The target is cyclohexyl-isocyanide hydratase from the Terrabacteria group: MDIRRLTSEDAVSYRALRLRSLQENPEAFLVTYDSEVSKPIEEIQHKLQPSSKRFTLGCFDKQELVGMVTFVREQHLKTIHKGNIYAMYVSPSCRGQKIGKALMKELVQRASVLEGLEQIGLTVISENRAAKQLYISLGFTVCGLEKNALKYEGQYWDEEKMVLELD

The starting binder is a nanobody, numbered sequentially like the target: EVQLVESGGGLVQPGGSLRLSCAASGRDVDLSDMGWFRQAPGKGRELVASISGFDGRTYYPDSVEGRFTISRDNAKRMVYLQMNSLRAEDTAVYYCAAESVYDREGNFVYWGQGTQVTVSS

The two are predicted to dock like this:
Amino acid sequence: MDIRRLTSEDAVSYRALRLRSLQENPEAFLVTYDSEVSKPIEEIQHKLQPSSKRFTLGCFDKQELVGMVTFVREQHLKTIHKGNIYAMYVSPSCRGQKIGKALMKELVQRASVLEGLEQIGLTVISENRAAKQLYISLGFTVCGLEKNALKYEGQYWDEEKMVLELD
Amino acid sequence: EVQLVESGGGLVQPGGSLRLSCAASGRDVDLSDMGWFRQAPGKGRELVASISGFDGRTYYPDSVEGRFTISRDNAKRMVYLQMNSLRAEDTAVYYCAAESVYDREGNFVYWGQGTQVTVSS
Repeated sequence: MDIRRLTSEDAVSYRALRLRSLQENPEAFLVTYDSEVSKPIEEIQHKLQPSSKRFTLGCFDKQELVGMVTFVREQHLKTIHKGNIYAMYVSPSCRGQKIGKALMKELVQRASVLEGLEQIGLTVISENRAAKQLYISLGFTVCGLEKNALKYEGQYWDEEKMVLELD
Repeated sequence: EVQLVESGGGLVQPGGSLRLSCAASGRDVDLSDMGWFRQAPGKGRELVASISGFDGRTYYPDSVEGRFTISRDNAKRMVYLQMNSLRAEDTAVYYCAAESVYDREGNFVYWGQGTQVTVSS
């Protein structure tokens, strides 16, 4: 298992894993399968280029991308001390191997050396106990609840906001 | 709301140059990543240039690398695409697009109406 930053060369693998995550758990993500499948590959290549604002980590099992997570820095002057985690996913065939924890640890380590960053935030569906326990084990704490944050196919899901303070 | 208006399209001979302009207005647009997309008849839309609102880094796919240059002037609220060494296959409608600074995924969500570029002898 190898964890590294993705680049534009990983766009095809990234899209395949991303589409799989949206088919398996559409309620876990804000983005829909249809919107993602229609994106031109060049837009994904742009998104994957590492920058001071955004980076995506991937976990590889013998050259196969099996897990991913994205960090994005807040851009406004009053919030630039914060960043957020999006698009956390681990392939079902690799669950139970602590890949999610390894990805999050690597992300936090890389984010911790960014100048001026003080907080890392994320949102998680309230019913996703496994993800919440993982984030708690890494020092994240719940700081908010948004009831009925997502509506899909006539069903509602609550979201919890979690924050990790750095330093 | 972000609004984007493209201009500068037209007819140009192969090997020629053209500069597209995008007037961008709206809340926080100077912080947004901006991109130029194009769509030829019967083809999907493709990104041909982007520029970060955060650090100014640019991206170009191989098909236009070395020929196209994106730039922005935040004081004038303008984004530009300089297109050099134009080829027939560059014929398309060109769109200016912007990411929302509030989008969790960083998607391009604001779009202009497009400007036609035709490369023909």

Every structure and binding outcome here comes from computation rather than experiment.

## Trial 1: position 50

Q: True or false: mutating the binder's Ser50 to Gln, in CDR2, strengthens predicted binding.

A: False; predicted binding gets far weaker. Ser50 hydrogen-bonds to and packs against the target's His46. With Gln, no reliable binding pose emerges, perhaps because the longer side chain does not fit there. The starting design remains the template, the best design so far.

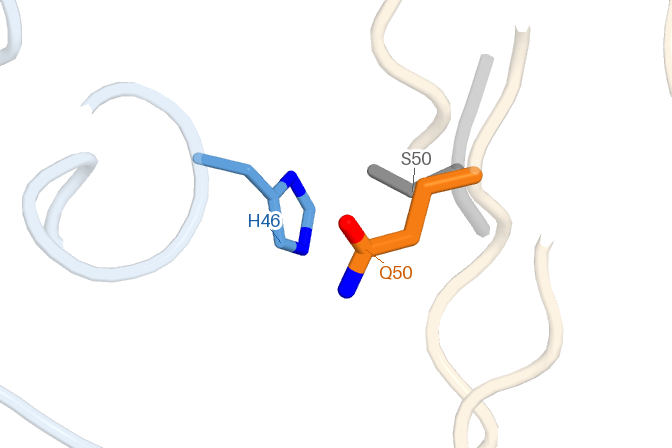
Ser50 to Gln beside His46, with the old side chain gray, the new one orange and target residues blue. The close-ups each come from a single predicted structure, whose polar contacts are dashed; a bond that most other predictions lack is treated as absent in the text.

## Trial 2: position 104

Q: Does Arg104 to Tyr, in CDR3, weaken the modelled interaction?

A: No, the modelled interaction is essentially unaffected. Arg104 rests against the target's Tyr86, and the new ring touches both Tyr86 and Val72. The positive charge seems dispensable, but the extra contact brings no clear gain, so the template keeps Arg.

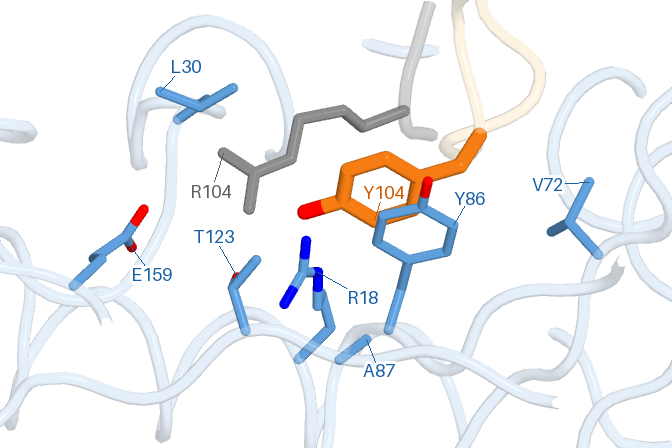
Arg104 to Tyr near the target's Val72 and Tyr86.

## Trial 3: position 59

Q: Is Tyr59 to Phe, in CDR2, predicted to be a gain-of-affinity mutation?

A: Yes, predicted affinity improves. The ring gives up its hydrogen bond to the target's Gln45, still packs against Gln45, His46 and Gln49, and adds Glu42. The binder's Phe108 loses a backbone hydrogen bond to the target's Glu43. This helix face may suit a plain ring, with no hydroxyl to accommodate. Phe59 enters the template.

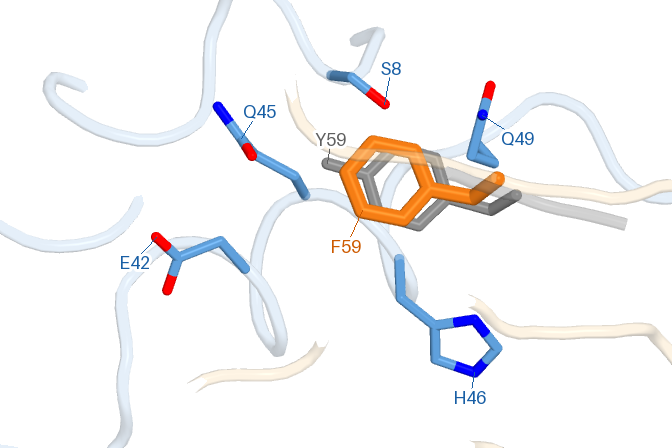
Tyr59 to Phe beside the target's Glu42, Gln45, His46 and Gln49.

## Trial 4: position 104

Q: Classify the predicted effect of Arg104 to Tyr on the new template: enhancing, neutral or detrimental?

A: Neutral. Both side chains contact only the target's Tyr86, so the ring apparently just replaces the packing that Arg supplies. The template is unchanged.

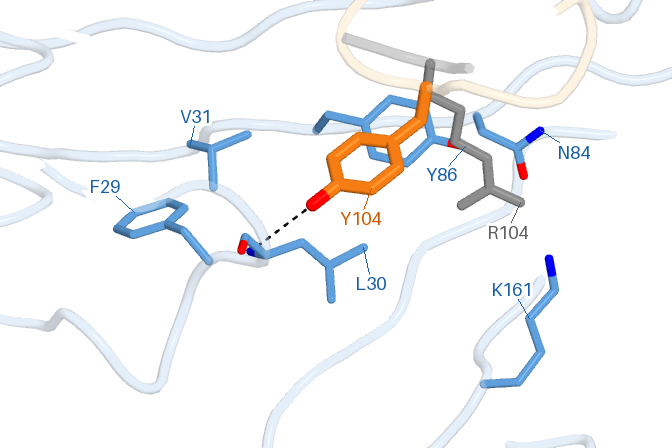
Arg104 to Tyr near the target's Asn84 and Tyr86.

## Trial 5: positions 54 and 108

Q: Do Phe54 to Trp in CDR2 and Phe108 to Asn in CDR3 together tend to improve or spoil predicted binding?

A: They spoil it badly in the model. Phe54 touches the target's Ser52, Lys53, Arg73, Gln75 and Ile80, whereas Trp keeps only Ile80. Phe108 lies against the target's Glu43 and His46, but the small, polar Asn finds no stable partner.

The binder shifts, gaining contacts with the target's Lys39, His46 and Lys53 while its CDR1 residues Asp28 and Leu31 lose hydrogen bonds to the target's His76 and Gln75. Either mutation could be responsible, and neither is kept.

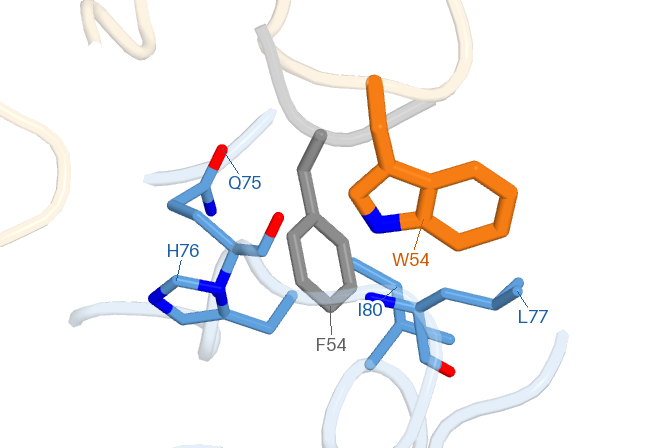
Phe54 to Trp near the target's Gln75, His76 and Ile80, with the old binder laid onto the new pose.

## Trial 6: positions 50 and 102

Q: What happens to predicted binding when the binder carries Ser50 to Thr and, in CDR3, Tyr102 to Ile?

A: Binding is expected to deteriorate. Thr50 keeps Ser's contacts with the target's His46, but the binder's Asp33 and Leu47 stop packing against that histidine, possibly because of the added methyl group. Ile102 only grazes the target's His76, which Tyr packs against. The two effects cannot be separated, and the template stays.

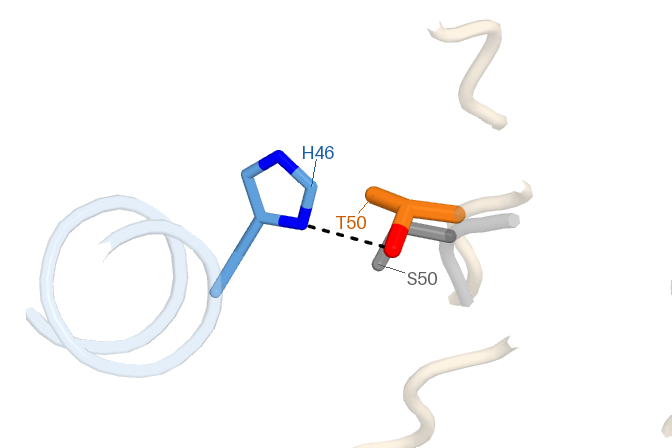
Ser50 to Thr beside the target's His46.

## Trial 7: positions 54 and 105

Q: True or false: Phe54 to Tyr with Glu105 to Asp, in CDR3, strengthens predicted binding.

A: False; predicted binding gets weaker. Tyr54 keeps the target's Gln75 and Ile80 but loses Ser52, Lys53 and Arg73. Asp105 preserves Glu's contacts with the target: a salt bridge to Arg18, packing on Val31 and a backbone hydrogen bond to Lys47. This points toward position 54 without proving it. Both mutations are dropped.

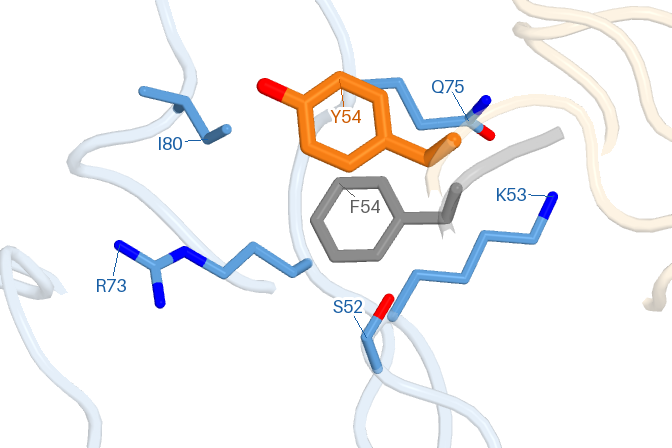
Phe54 to Tyr among the target's Ser52, Lys53, Arg73, Gln75 and Ile80.

## Trial 8: positions 33, 101 and 106

Q: Do Asp33 to Phe in CDR1, plus Val101 to Thr and Gly106 to Asp in CDR3, weaken the modelled interaction?

A: Yes, they weaken it severely, leaving no trustworthy modelled pose. Asp33 hydrogen-bonds to the target's His46 and forms salt bridges with its Lys53 and Arg54, which Phe cannot do. Val101 packs against the target's His76, and Gly106 brushes its Lys47. Losing the acid is a plausible cause, though not an isolated one. The template stands.

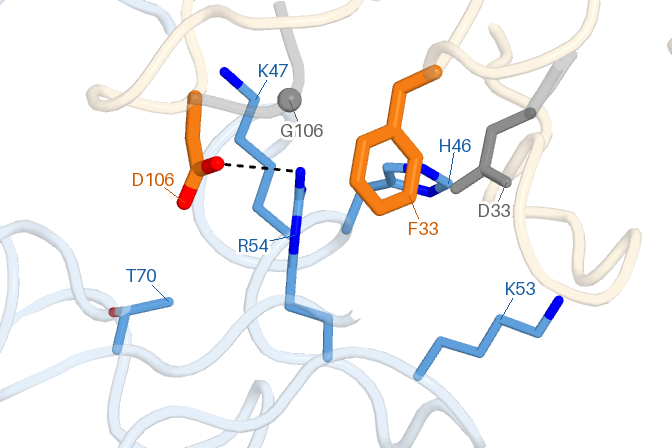
Asp33 to Phe and Gly106 to Asp near the target's His46, Lys47, Lys53 and Arg54.

## Trial 9: position 107

Q: Is Asn107 to Ser, in CDR3, predicted to raise affinity?

A: Yes, predicted affinity improves. Both side chains hydrogen-bond to the target's Lys39, so the contacts do not explain the gain; the smaller Ser may simply make the bond more easily. Ser107 joins the template.

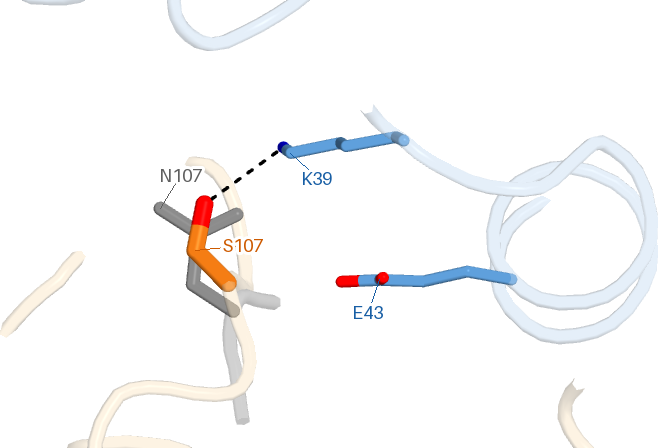
Asn107 to Ser near the target's Lys39 and Glu43.

## Trial 10: positions 55, 59 and 108

Q: Classify the predicted effect of Asp55 to Gly in CDR2, Phe59 to Leu and Phe108 to Tyr: enhancing, neutral or detrimental?

A: Strongly detrimental, with no convincing pose predicted. Gly lacks the side chain with which Asp55 hydrogen-bonds to the target's Ser52. The other mutations alter two rings that cover the target's helix, Phe59 at Glu42, Gln45 and His46, and Phe108 at Glu43 and His46. No single cause can be assigned, and none is carried forward.

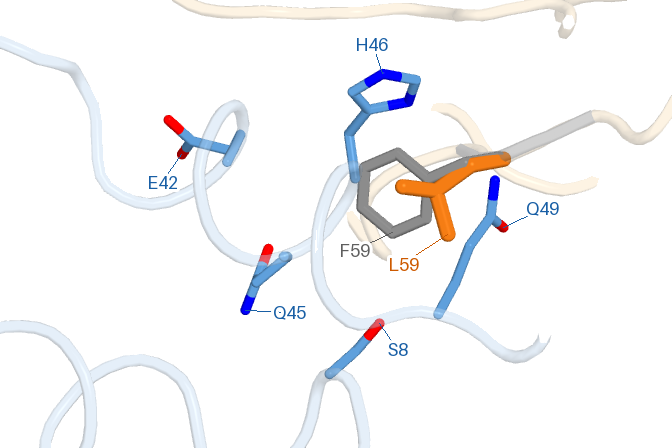
Phe59 to Leu near the target's Glu42, Gln45 and His46, with the variant laid onto the earlier pose.

## Trial 11: position 102

Q: Does Tyr102 to His tend to improve or spoil predicted binding?

A: It seems to do neither. The smaller ring makes only slight contact with the target's His76, so Tyr's packing there probably contributes little. This also hints that Thr50 mattered more than Ile102 in trial 6. The template keeps Tyr102.

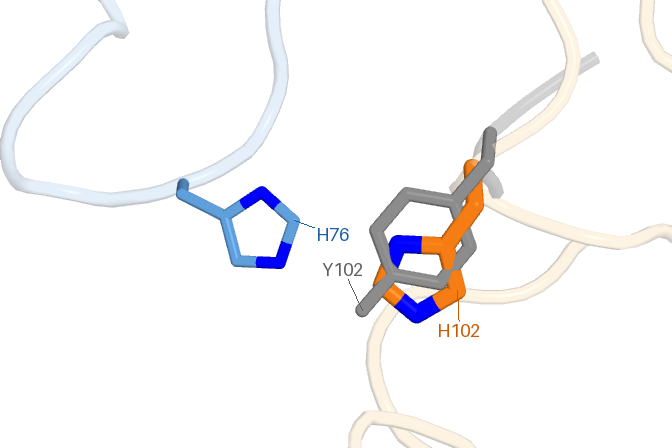
Tyr102 to His beside the target's His76.

## Trial 12: positions 57 and 104

Q: What happens to predicted binding with Arg57 to Asn, in CDR2, and Arg104 to Leu?

A: Binding is expected to improve. Position 57 stays peripheral, brushing the target's Pro50 and Ser51 instead of Gln49 and Pro50. Leu104 keeps Arg's packing against the target's Asn84 and Tyr86 and adds Val72, though a backbone hydrogen bond to Tyr86 disappears.

A compact hydrophobic side chain may suit these strand residues, and shedding two positive charges may help near the target's lysines. Neither mutation is tested alone, and both enter the template.

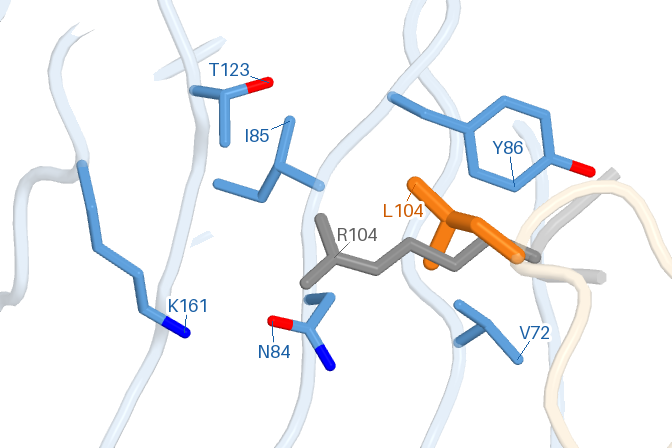
Arg104 to Leu beside the target's Val72, Asn84 and Tyr86.

## Trial 13: positions 50, 58 and 59

Q: True or false: Ser50 to Tyr, Thr58 to Gln and Phe59 to Ser, all in CDR2, strengthen predicted binding.

A: False; predicted binding gets far weaker, and no dependable pose is found. Tyr50 likely crowds the target's His46, while Ser59 removes the ring that covers its Glu42, Gln45, His46 and Gln49. Thr58 hardly reaches the target's Gln49 to begin with. The individual effects are unknown, and the template stays.

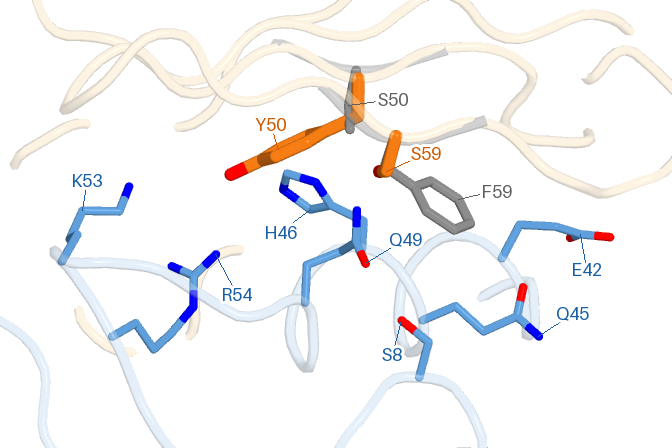
Phe59 to Ser and Ser50 to Tyr near the target's Gln45 and His46, with the variant laid onto the earlier pose.

## Trial 14: position 59

Q: Does Phe59 to Tyr weaken the modelled interaction?

A: Yes, the modelled interaction is much weaker. Tyr keeps all of Phe's packing partners and regains the hydrogen bond to the target's Gln45, so the contacts do not account for the loss. One possibility is that taking the hydroxyl out of water costs more than the bond repays. Phe59 remains.

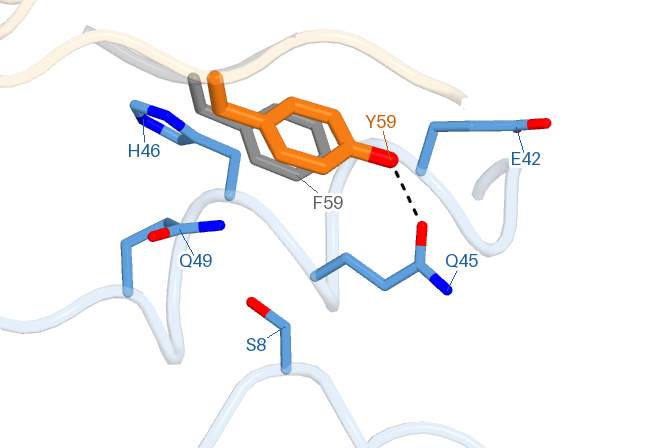
Phe59 to Tyr beside the target's Glu42, Gln45, His46 and Gln49.

## Trial 15: positions 54, 99 and 105

Q: Are Phe54 to Arg, Glu99 to Asp in CDR3, and Glu105 to Asp predicted to raise affinity together?

A: Yes, predicted affinity improves. The binder's Arg54 trades much of Phe's packing for hydrogen bonds to the target's Gln75, while keeping Ile80. Asp99 swaps a hydrogen bond to the target's His46 for a salt bridge to its Lys53. Asp105 keeps its Arg18 salt bridge and adds ones to the target's Lys39 and Lys47, plus hydrogen bonds to the target's Tyr86 and Arg54, although it nears the like-charged Glu36.

Elsewhere, the binder's Leu104 and Phe108 gain backbone hydrogen bonds, Leu31 loses one, and Asp33 loses its salt bridge to the target's Arg54. Better charge pairing may explain the gain, but Asp105 makes no such additions in trial 7, so credit belongs to the combination. All three enter the template.

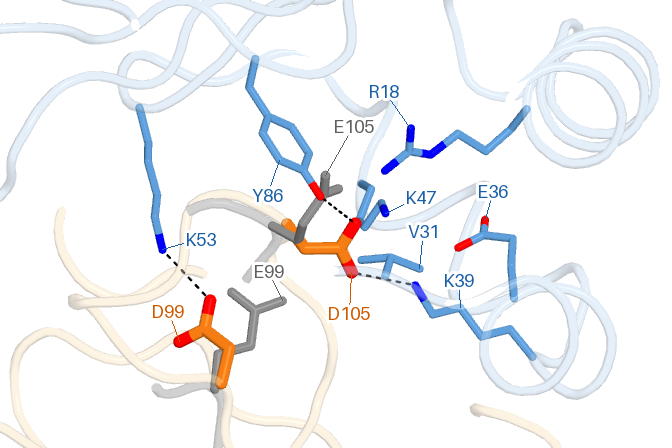
Glu105 to Asp and Glu99 to Asp near the target's Arg18, Lys39, Lys47 and Lys53.

## Trial 16: position 59

Q: Classify the predicted effect of Phe59 to Tyr on this template: enhancing, neutral or detrimental?

A: Strongly detrimental. Tyr again hydrogen-bonds to the target's Gln45, and this time loses contact with its Glu42. Since trial 14 keeps that contact and also fares poorly, the hydroxyl itself is the likelier problem. The template keeps Phe59.

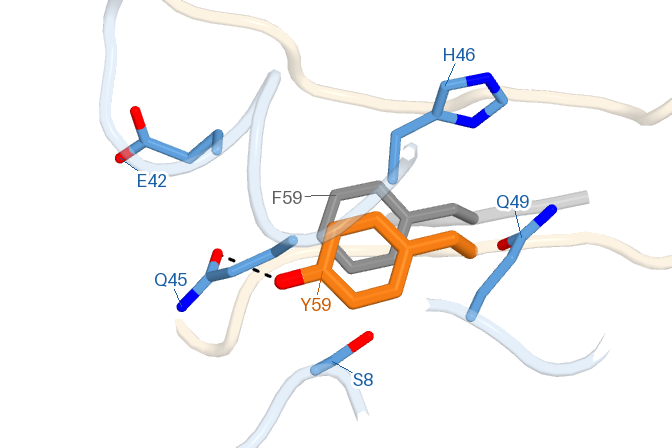
Phe59 to Tyr next to the target's Glu42, Gln45, His46 and Gln49.

## What the target wants

The best design, predicted to bind far better than the start, is: EVQLVESGGGLVQPGGSLRLSCAASGRDVDLSDMGWFRQAPGKGRELVASISGRDGNTFYPDSVEGRFTISRDNAKRMVYLQMNSLRAEDTAVYYCAADSVYDLDGSFVYWGQGTQVTVSS

It carries Phe54 to Arg, Arg57 to Asn, Tyr59 to Phe, Glu99 to Asp, Arg104 to Leu, Glu105 to Asp and Asn107 to Ser.

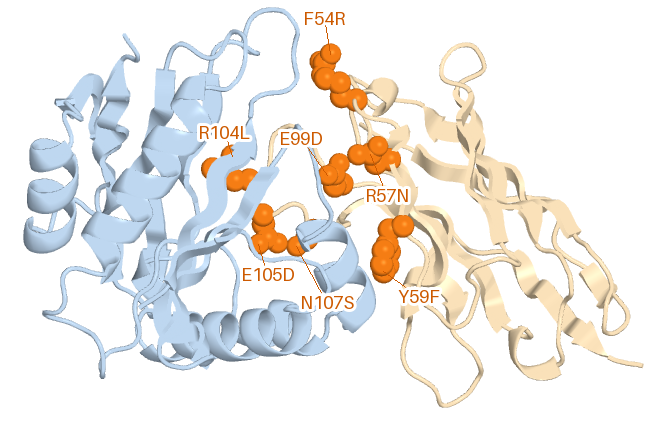
The whole final complex, with the target pale blue, the binder pale orange and the mutated side chains as orange spheres.

Against the target's helix around His46, the predictions favor a small Ser at binder position 50 and a plain Phe ring at 59, with Phe108 alongside. They also favor Ser107 facing the target's Lys39. The best design pairs acids at 33, 99 and 105 with the target's Lys53, Arg18, Lys39 and Lys47, and keeps Asp55 bonded to its Ser52. The binder's hydrophobic Leu104 on the target's strands and Arg54 at its Gln75 are supported only in combinations, while position 102 tolerates His.

The predictions argue most clearly against a longer side chain at 50 and Tyr at 59. Less certainly, they discourage larger rings at 54 and replacing Asp33 or Phe108.